# Reshaping a Minibinder Against Beta-xylanase, One Trial at a Time

The target is a beta-xylanase from Alphaproteobacteria, and the binder is a minibinder of 80 residues.

Target sequence: MNRRQLLAALPGAAMTALPLVAEAQTVERTLKGLASAKGLLYGAAVANWQSDRDALLRRTFSRQCAAVVPEWEMKWGIIEGTRGQRNYSAPDRIVSFASSHRLAVRGHPAIWHRNLPRWVDGALKTEGETVIVEHIRDLLTHYKGKITSWDIVNEAIEPKDGQPDSLRNSVFLRHLGPDYIARCFEIAAQADPGIQAFYNEYGLYHNDAPDTARRAAVLKLLAKLKSQGAPIYGLGIQGHLTVGRPFNPSTFASFLREVAALGLKIMITELDIDDRRLTQTISERDRLVAEMATQFLTVALDERAVEGLLTWGLSDKYSWLNSTTNQTRTDGTMNRCLPYDEKFDRKPFWFALADAFNRAPRR

Starting binder sequence: MKRFTKEELLFLLKALLKDEGLSEISRNKEVKSLFTAWKNEIDDDDDDDDDDDDDDDDFEFFEFMNYVYEQIYEFLEKLL

The predicted pose of the binder on its target:
């Protein structure tokens, strides 16, 4: 009896059971799987210097994520250091990495007051909005059909600058006036009408004076953008949390509801949880980080307007919170701010994310 | 935008290769000197000069290292 004849003689129940057993053995709880079961996106930030060197990071993205966001590579200063000479090689490598791992890409950021080419200030003064029209159009046209979720305007609110409506006193405000934000969204929709265009902002989540002021200012900005007919899709909430800063669930839930009431969607775009204030053991620090993640995500994912969540990296080893002398922990240990540790072992934060996705309402 | 010399790029490449997570490189005196030169060239639109936020300085150094990495990548790609 040959192998084919032997297989044909097996009971039909045994033949139908093999795929079920294999399916059960291959069904691993993954963050992207738990998120997608609820209609939610999960992804993370990456930079070329990380993915180029680390095969384990690349495999972890493939297993756990449905999306990436470039940590740095799409910033204006990297793309167009000399006016008219655009170099997309760095962000194109992020898009290629994503394509090869079946990851969506979030574009980030189009208009941001930092990492500006030196020539931008002078060009805005002499040519006005032509400068932002050319940048937004070229960027979005280059990625048309490849990137459908974009941070069009990033961090345009700064209450301490003392400007009307708490607008950041940027070169954009100074040369273009307060309606420039709405114009950015209009220009983006003209360049690629198929995108989901976000306003992205930090400082929206703690129950203290700075975040209270920024939440109020952002709600005012979003209402104004809607009244102007700006084609804004949603709010990006960065989610750079700090253990030891207060969090009030009902205050944050109310903020999310007010954003949703404007007809806007919400993305958590840059989640990490800074543990630098903690002096406890690593085990207790990890518990406290996971506790804050649970408190924040329970509220965030209960809001139906929230469509997804990205962490600002996967592993502590590559976090911006561990890459500088001024922001590193003084006790010589890593900031344990991300779902994976430096060895890509799952921390309590990873399980808090998994549990939050599992509990989330379906979209 | 500052273009680094071949000698500067080779130095920065060696520093990057020794520092897997970029956790030590910001303490290197020569790296800080190159960062300062780069920072003086980049036009940061936040003109509030007396707003010396430590988070902002760390952010700019991380930007510098990413900019340097892409310049090194271009340099190495031309050699291949």
């Amino acid at each position: 009896m040959n192998r084919r004849q032997l297989l044909a003689a097996l009971p039909g129940a045994a033949m139908t059971a093999l795929p079920l057993v294999a399916e059960a053995q291959t069904v691993e709880r993954t963050l992207k799987g738990l998120a997608s079961a609820k209609g939610l996106l999960y992804g993370a930030a990456v930079a070329n210097w990380q993915s180029d060197r680390d095969a384990l990071l690349r495999r972890t993205f493939s297993r756990q994520c449905a999306a990436v966001v470039p940590e740095w590579e799409m910033k204006w200063g990297i793309i167009e250091g000399t006016r008219g000479q655009r170099n997309y090689s760095a962000p194109d490598r992020i898009v290629s990495f994503a394509s090869s791992h079946r990851l969506a890409v979030r574009g980030h950021p189009a208009i941001w007051h930092r990492n500006l080419p030196r020539w931008v200030d002078g060009a805005l003064k002499t040519e006005g909005e032509t400068v932002i029209v050319e940048h937004i159009r070229d960027l979005l046209t280059h990625y048309k059909g490849k990137i459908t979720s974009w941070d069009i305007v990033n961090e345009a609110i700064e209450p301490k600058d003392g400007q009307p409506d708490s607008l950041r006193n940027s070169v954009f405000l100074r040369h273009l006036g307060p309606d420039y934000i709405a114009r950015c969204f209009e220009i983006a929709a003209q360049a690629d009408p198929g995108i989901q265009a976000f306003y992205n902002e930090y400082g929206l989540y703690h129950n203290d004076a700075p975040d209270t002021a920024r939440r109020a200012a952002v709600l005012k900005l979003l209402a104004k953008l809607k009244s102007q007919g700006a084609p804004i899709y949603g709010l990006g909430i960065q989610g750079h949390l700090t253990v030891g800063r207060p969090f009030n669930p009902s205050t944050f839930a109310s903020f999310l509801r007010e954003v949703a009431a404007l007809g806007l969607k919400i993305m958590i775009t840059e989640l990490d949880i800074d543990d630098r204030r903690l002096t406890q053991t690593i085990s207790e620090r990890d518990r406290l980080v996971a506790e804050m993640a649970t408190q924040f995500l329970t509220v965030a994912l209960d809001e139906r307007a929230v469509e997804g969540l990205l962490t600002w990296g996967l592993s502590d080893k590559y976090s911006w919170l561990n890459s500088t002398t001024n922001q590193t922990r003084t006790d010589g240990t890593m900031n344990r701010c991300l779902p994976y540790d430096e060895k890509f072992d799952r921390k309590p934060f990873w399980f808090a994310l998994a549990d939050a996705f599992n509990r989330a309402p379906r979209r | 935008m500052k273009r680094f010399t071949k000698e500067e790029l080779l130095f920065l490449l060696k520093a990057l290769l020794k520092d897997e997570g970029l956790s030590e490189i910001s303490r290197n005196k020569e790296v800080k000197s190159l960062f300062t030169a780069w920072k003086n060239e980049i036009d940061d639109d936040d003109d509030d000069d007396d707003d010396d936020d430590d988070d902002d300085d760390d952010f700019e150094f991380f930007e510098f290292m990413n900019y340097v990495y892409e310049q090194i990548y271009e340099f190495l790609e031309k050699l291949l």

Every structure and every outcome described here was computed by a model, and none has been checked in the laboratory.

## 1. Trial 1: Leu22→Thr

The first trial edited the starting design, which was the best design so far by default. The edit was Leu22→Thr, in the binder's second helix. Leu22 laid its greasy side chain against Trp49 of the target, a large aromatic residue.

In terms of binding the target, Leu22→Thr presumably made the binder inferior to the best design so far, so Leu22 was kept. The model gave no placement of the variant reliable enough for its contacts to be read. A likely reason is that threonine, smaller and partly polar, offers Trp49 less hydrophobic surface than leucine does.

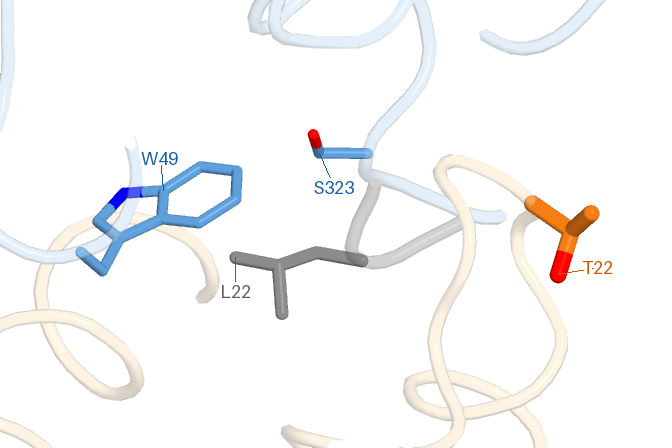
Close-up of Leu22→Thr, with the old side chain in gray, the new one in orange and the target's Trp49 and Ser323 in blue, the variant being laid onto the earlier design's pose. Each close-up shows one of several predicted models, with close polar atoms joined by dashes; the text follows the consensus of the predictions, so the two can differ.

## 2. Trial 2: Glu63→Arg

This trial again started from the original design. The edit was Glu63→Arg, in the binder's fourth helix. Glu63 rested against the target's Trp72 and Asn115, and it carried a negative charge in a neighborhood that includes the target's Arg114 and Lys75.

For the binder in complex with the target, the Glu63→Arg variant was predicted to be an affinity-reducing change, and Glu63 stayed. Once more the model could not settle on a trustworthy arrangement, so the new contacts are unknown. The reversal of charge is the probable culprit: arginine would bring a positive charge close to target residues that are already positive.

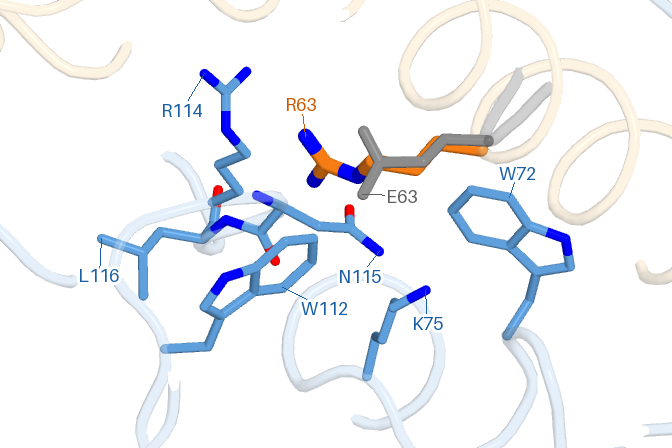
Close-up of Glu63→Arg, with the target's Trp72, Lys75, Trp112, Arg114, Asn115 and Leu116 drawn and the variant laid onto the earlier design's pose.

## 3. Trial 3: Asp19→Gly

Here the edit was Asp19→Gly, in the loop that leads into the binder's second helix. Asp19 had only a marginal contact with the target's Arg53, although the two residues carry opposite charges.

Let's talk about Asp19→Gly. It was predicted to hurt binding to the target, and the starting design remained the best design so far. The variant's pose was too uncertain to show what replaced the old contact. Glycine has no side chain and no charge, so the edit may have removed a weak attraction to Arg53, but such a slight contact does not fully explain the result.

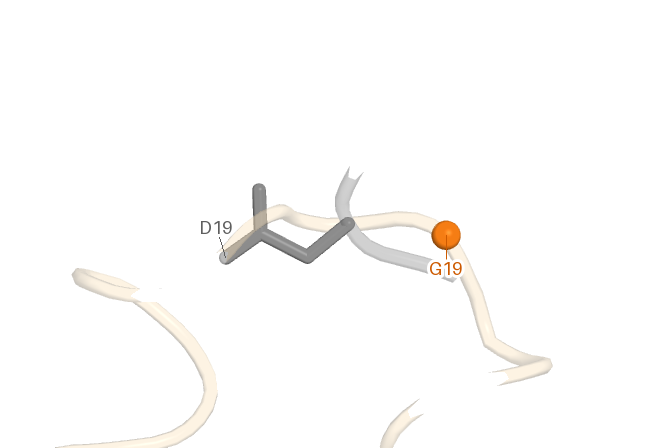
Close-up of Asp19→Gly, where no target residue is close enough to be drawn.

## 4. Trial 4: Phe62→Met

The edit was Phe62→Met, in the fourth helix. Phe62 sat in a broad patch of the target, touching Trp49, Glu71, Trp72, Trp320 and Ser323.

For this binder, Phe62→Met was predicted to help binding, and the edit was carried forward into a new best design so far. Met62 kept its contacts with Trp72, Trp320 and Ser323 but no longer reached Trp49 or Glu71. A hydrogen bond from the backbone of the binder's Gly21 to the target's Ser323 also disappeared. The contact list therefore shrank while the predicted ranking rose, and the contacts do not explain why. What can be said is that methionine preserved the hydrophobic character of the position.

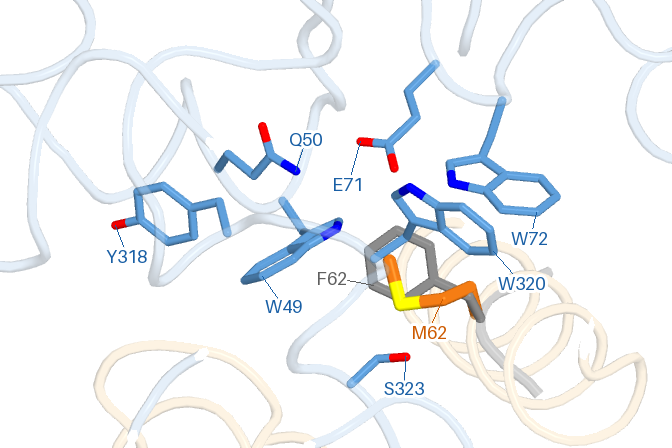
Close-up of Phe62→Met, with the target's Trp49, Gln50, Glu71, Trp72, Tyr318, Trp320 and Ser323 drawn.

## 5. Trial 5: Tyr69→Ala

With Met62 in place, the edit was Tyr69→Ala, further along the fourth helix. Tyr69 packed against the target's Asn48, Trp49 and Asp52, and it also formed a hydrogen bond with Asp52.

In terms of binding the target, Tyr69→Ala presumably made the binder far inferior to the best design so far, and Tyr69 was retained. No dependable pose emerged for the variant. Alanine has neither an aromatic ring nor a hydroxyl group, so it probably gave up both the packing and the hydrogen bond at once. This trial cannot tell which of the two mattered more.

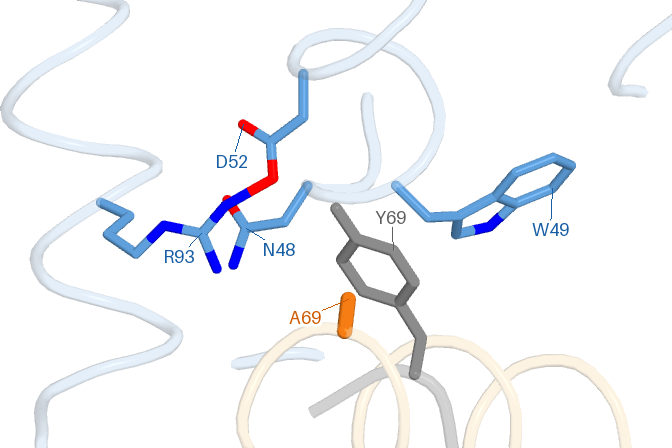
Close-up of Tyr69→Ala, with the target's Asn48, Trp49, Asp52 and Arg93 drawn.

## 6. Trial 6: Glu63→Met

Position 63 came up again, this time with the edit Glu63→Met. As before, Glu63 lay against the target's Trp72 and Asn115.

For the binder in complex with the target, the Glu63→Met variant was predicted to be an affinity-enhancing change, and it became the best design so far. Met63 touched the same two residues, but the whole pose shifted. The backbone of Lys18 gained a hydrogen bond to the target's Arg53, Asp19 formed a salt bridge with Lys317, and Leu22 gained a backbone-to-backbone hydrogen bond with Lys317. In exchange, Asp19 lost its backbone hydrogen bond to Arg53, and two side-chain hydrogen bonds vanished: Asp55 to Gln327, and Asp58 to the backbone of Asn326. Methionine's hydrophobic side chain may suit Trp72, though the shift in pose makes any local explanation tentative.

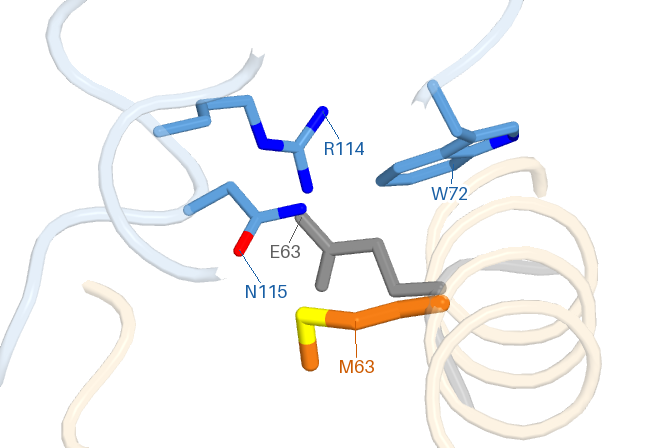
Close-up of Glu63→Met, with the target's Trp72, Arg114 and Asn115 drawn.

## 7. Trial 7: Tyr73→Val

The edit was Tyr73→Val, near the end of the fourth helix. Tyr73 packed against the target's Arg93.

Let's talk about Tyr73→Val. It was predicted to hurt binding to the target, so Tyr73 was kept. Val73 still touched Arg93, but elsewhere Asp58 lost a hydrogen bond to the target's Ser323. Valine is smaller than tyrosine and lacks its aromatic ring, so it probably covers the long side chain of Arg93 less well.

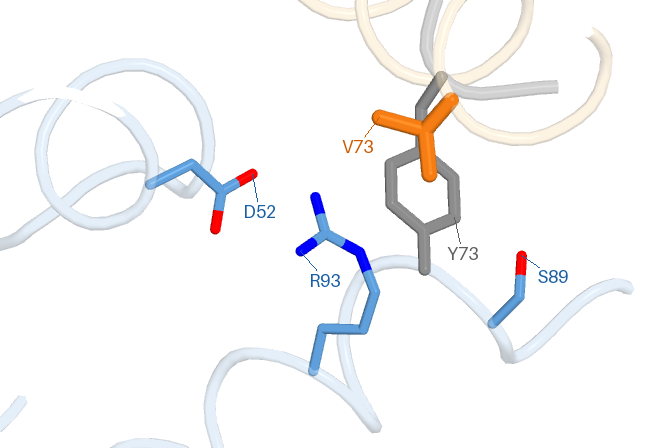
Close-up of Tyr73→Val, with the target's Asp52, Ser89 and Arg93 drawn.

## 8. Trial 8: Ile25→Met

The edit was Ile25→Met, in the second helix. Ile25 packed against the target's Trp49, the same tryptophan that Leu22 and Tyr69 address.

For this binder, Ile25→Met was predicted to hinder binding strongly, and Ile25 stayed. Met25 had no lasting contact with the target, and the pose moved. Leu16 lost both its packing on Trp49 and its backbone hydrogen bond to Arg53, and Lys18 lost its backbone hydrogen bond to Arg53. Two contacts appeared, Ile42 against Asn115 and a hydrogen bond from Glu74 to Asn87, but they evidently did not compensate in the model. Both side chains are hydrophobic, so polarity is not the issue; the difference in shape may have disturbed the packing around Trp49.

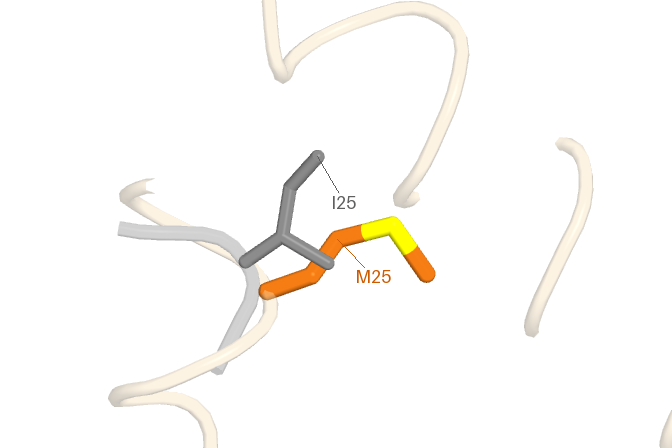
Close-up of Ile25→Met, with the old binder laid onto the new pose and no target residue close enough to be drawn.

## 9. Trial 9: Ser23→Met

The edit was Ser23→Met, at the neighbor of Leu22 in the second helix. Ser23 met the target through a backbone-to-backbone hydrogen bond with Asn322, while its small side chain made no listed contact.

In terms of binding the target, Ser23→Met presumably made the binder superior to the best design so far, and the edit was carried forward. The backbone hydrogen bond survived, and the new side chain packed on the target's Thr333 and Met334. Nearby, Ser26 exchanged a hydrogen bond to the backbone of Ser323 for one to Thr324, Arg27 packed on Thr324, and Phe35 packed on Thr325. The hydrogen bond between Asp58 and Ser323 was lost. The likely gain is extra hydrophobic contact from a longer side chain, added without giving up the backbone bond.

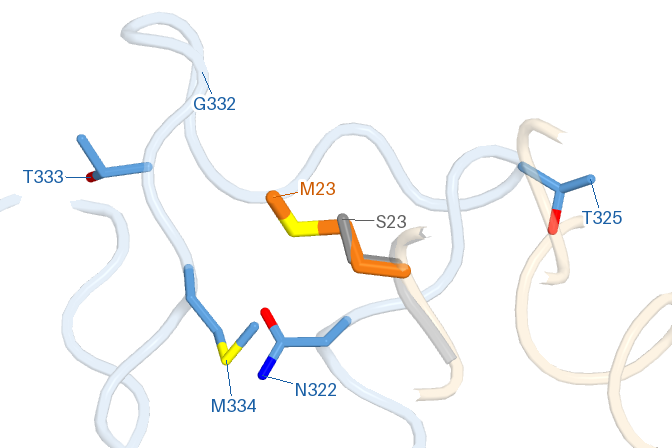
Close-up of Ser23→Met, with the target's Asn322, Thr325, Gly332, Thr333 and Met334 drawn.

## 10. Trial 10: Asn66→Ala

The edit was Asn66→Ala, in the fourth helix. Asn66 packed against the target's Trp72. In the starting design it had also made a hydrogen bond to Trp49, but that bond was no longer present in the best design so far.

For the binder in complex with the target, the Asn66→Ala variant was predicted to be an affinity-enhancing change, and it was carried forward. Ala66 also packed on Trp72, with no other contact change of note. A plausible reason is that asparagine's polar group, left without a hydrogen-bonding partner on the target, was poorly suited to an aromatic surface, whereas alanine is small and nonpolar.

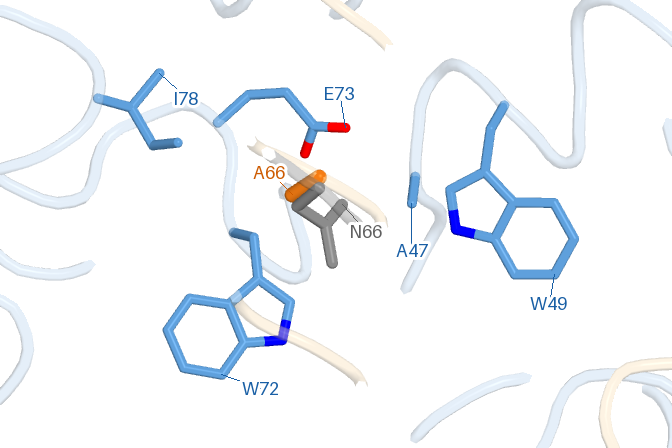
Close-up of Asn66→Ala, with the target's Ala47, Trp49, Trp72, Glu73 and Ile78 drawn.

## 11. Trial 11: Phe59→Glu

The edit was Phe59→Glu, near the start of the fourth helix. Phe59 packed on the target's Trp72 and Arg114.

Let's talk about Phe59→Glu. It was predicted to leave binding to the target about the same, so the best design so far did not change. Glu59 touched Trp72, Arg114 and also Trp320, and it formed a salt bridge with Arg114. The new charge pairing may have offset the loss of an aromatic ring.

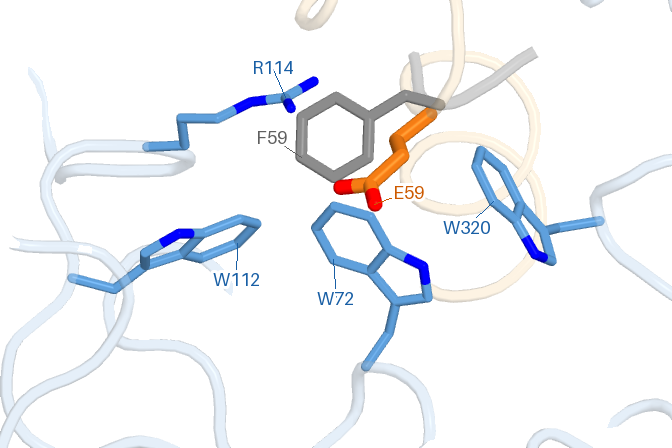
Close-up of Phe59→Glu, with the target's Trp72, Trp112, Arg114 and Trp320 drawn.

## 12. Trial 12: Asp58→Ala

The edit was Asp58→Ala, one position earlier in the same helix. By this stage Asp58 made only fleeting contact with the target's Trp320, Ser323 and Thr328.

For this binder, Asp58→Ala was predicted to be roughly binding-neutral, and Asp58 was kept. Ala58 packed on Trp320. With so little contact at stake beforehand, a small effect is unsurprising.

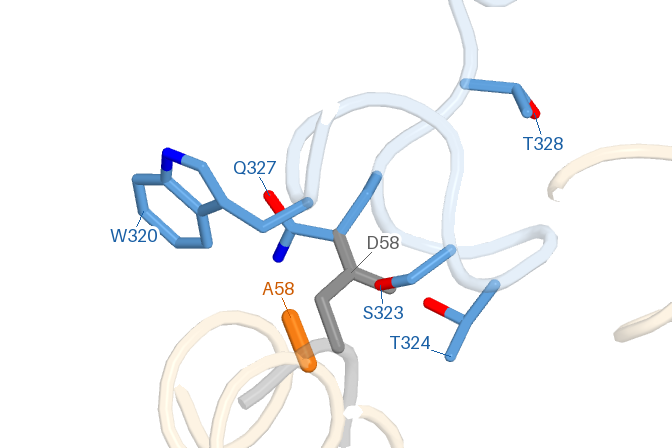
Close-up of Asp58→Ala, with the target's Trp320, Ser323, Thr324, Gln327 and Thr328 drawn.

## 13. Trial 13: Asp52→Thr

The edit was Asp52→Thr, in the acidic loop before the fourth helix. This Asp52 belongs to the binder, not to be confused with the target's Asp52, and it formed a salt bridge with the target's Lys160.

In terms of binding the target, Asp52→Thr presumably made the binder about on par with the best design so far, which stayed as it was. Thr52 carries no charge and kept no stable contact with the target. The salt bridge therefore seems to have contributed little in the model.

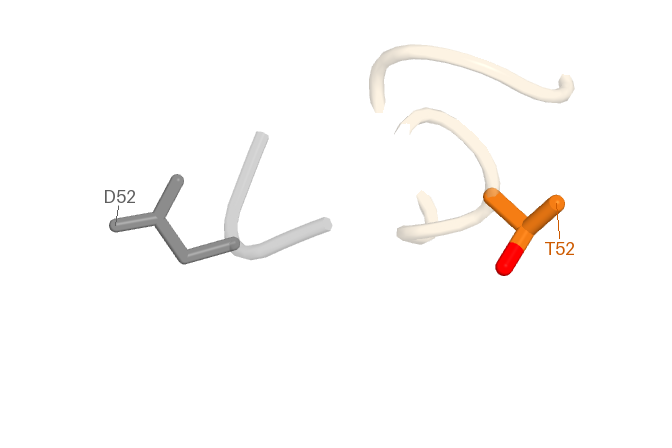
Close-up of Asp52→Thr, with the old binder laid onto the new pose and no target residue close enough to be drawn.

## 14. Trial 14: Met63→Glu

The edit was Met63→Glu, which restored the original residue at position 63 within the newer design. Met63 packed on the target's Trp72 and Asn115.

For the binder in complex with the target, the Met63→Glu variant was predicted to be a more or less affinity-neutral change, and Met63 was kept. Glu63 packed on the same two residues and added a hydrogen bond to Asn115, while Tyr67 lost its packing on the target's Ile78. These changes may roughly cancel. The advantage that methionine showed earlier thus seems to depend on the rest of the binder.

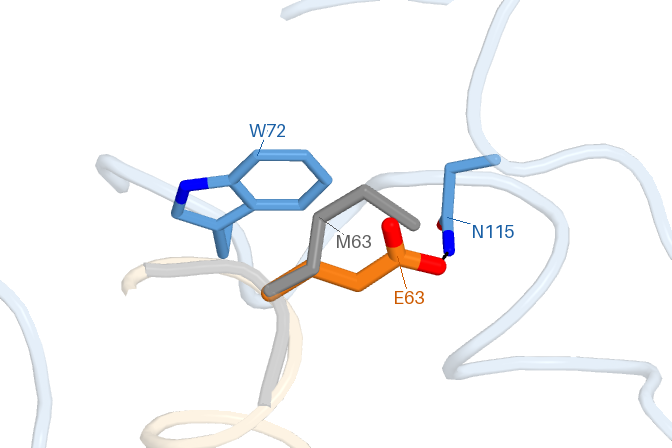
Close-up of Met63→Glu, with the target's Trp72 and Asn115 drawn.

## 15. Trial 15: Asp54→Asn

The edit was Asp54→Asn, in the acidic loop. Asp54 only grazed the target's Gln327.

Let's talk about Asp54→Asn. It was predicted to make little difference to binding to the target, and Asp54 remained. Asn54 had no consistent contact with the target. Removing one negative charge at a position that hardly engaged the target would be expected to matter little.

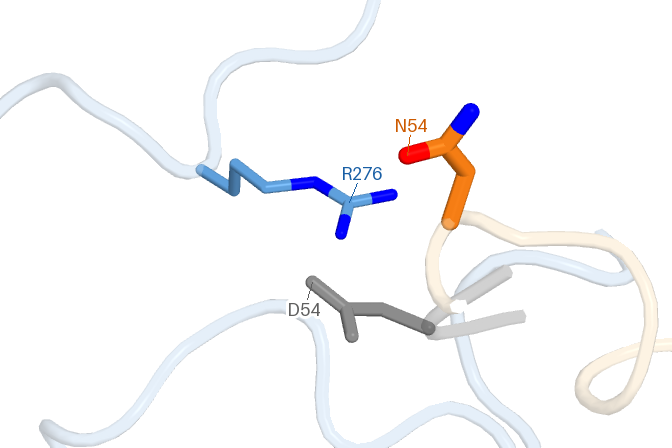
Close-up of Asp54→Asn, with the target's Arg276 drawn.

## The best design overall

The best design overall was the one reached with Asn66→Ala. It combines four edits to the starting design, Ser23→Met, Phe62→Met, Glu63→Met and Asn66→Ala, and it was predicted to be far better than the start.

Final binder sequence: MKRFTKEELLFLLKALLKDEGLMEISRNKEVKSLFTAWKNEIDDDDDDDDDDDDDDDDFEFMMFMAYVYEQIYEFLEKLL

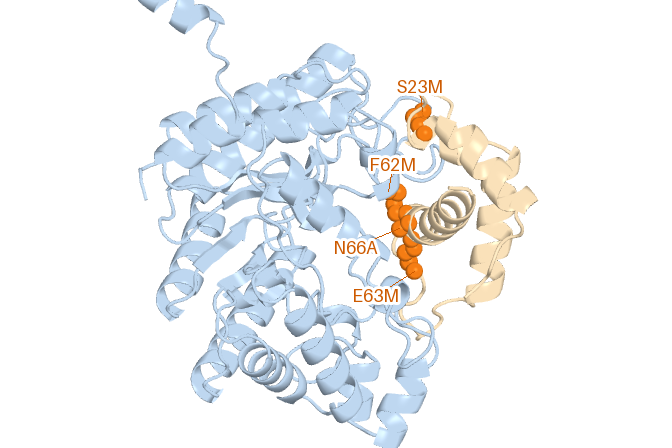
The whole final complex, with the target in pale blue, the binder in pale orange and the side chains that differ from the start shown as orange spheres.

## What this target wants from a binder

The predictions favor a hydrophobic grip on the target's Trp49. Leu22 and Ile25 supply it from the second helix, and Tyr69 supplies it from the fourth. Threonine at 22 and alanine at 69 both looked worse, and so did methionine at 25, which suggests that shape matters there as well as greasiness. Tyr69 also bonds to the target's Asp52, and only alanine was tried in its place.

Around Trp72 and Trp320, the predictions favor methionine at 62 and a small, nonpolar residue at 66. At 63, methionine and glutamate both appear workable, with methionine's benefit depending on context; arginine is best avoided, probably because target residues nearby are already positive. Position 59 accepted either an aromatic or an acidic residue.

At the edge of the second helix, a long hydrophobic side chain at 23 can reach Thr333 and Met334 while the backbone keeps its bond to Asn322. Tyrosine at 73 is preferred to valine against Arg93, and aspartate at 19 to glycine.

The acidic stretch looks more forgiving. Neutral replacements at 52, 54 and 58 each changed little, but they were tried one at a time, so removing several of those charges together remains an open question.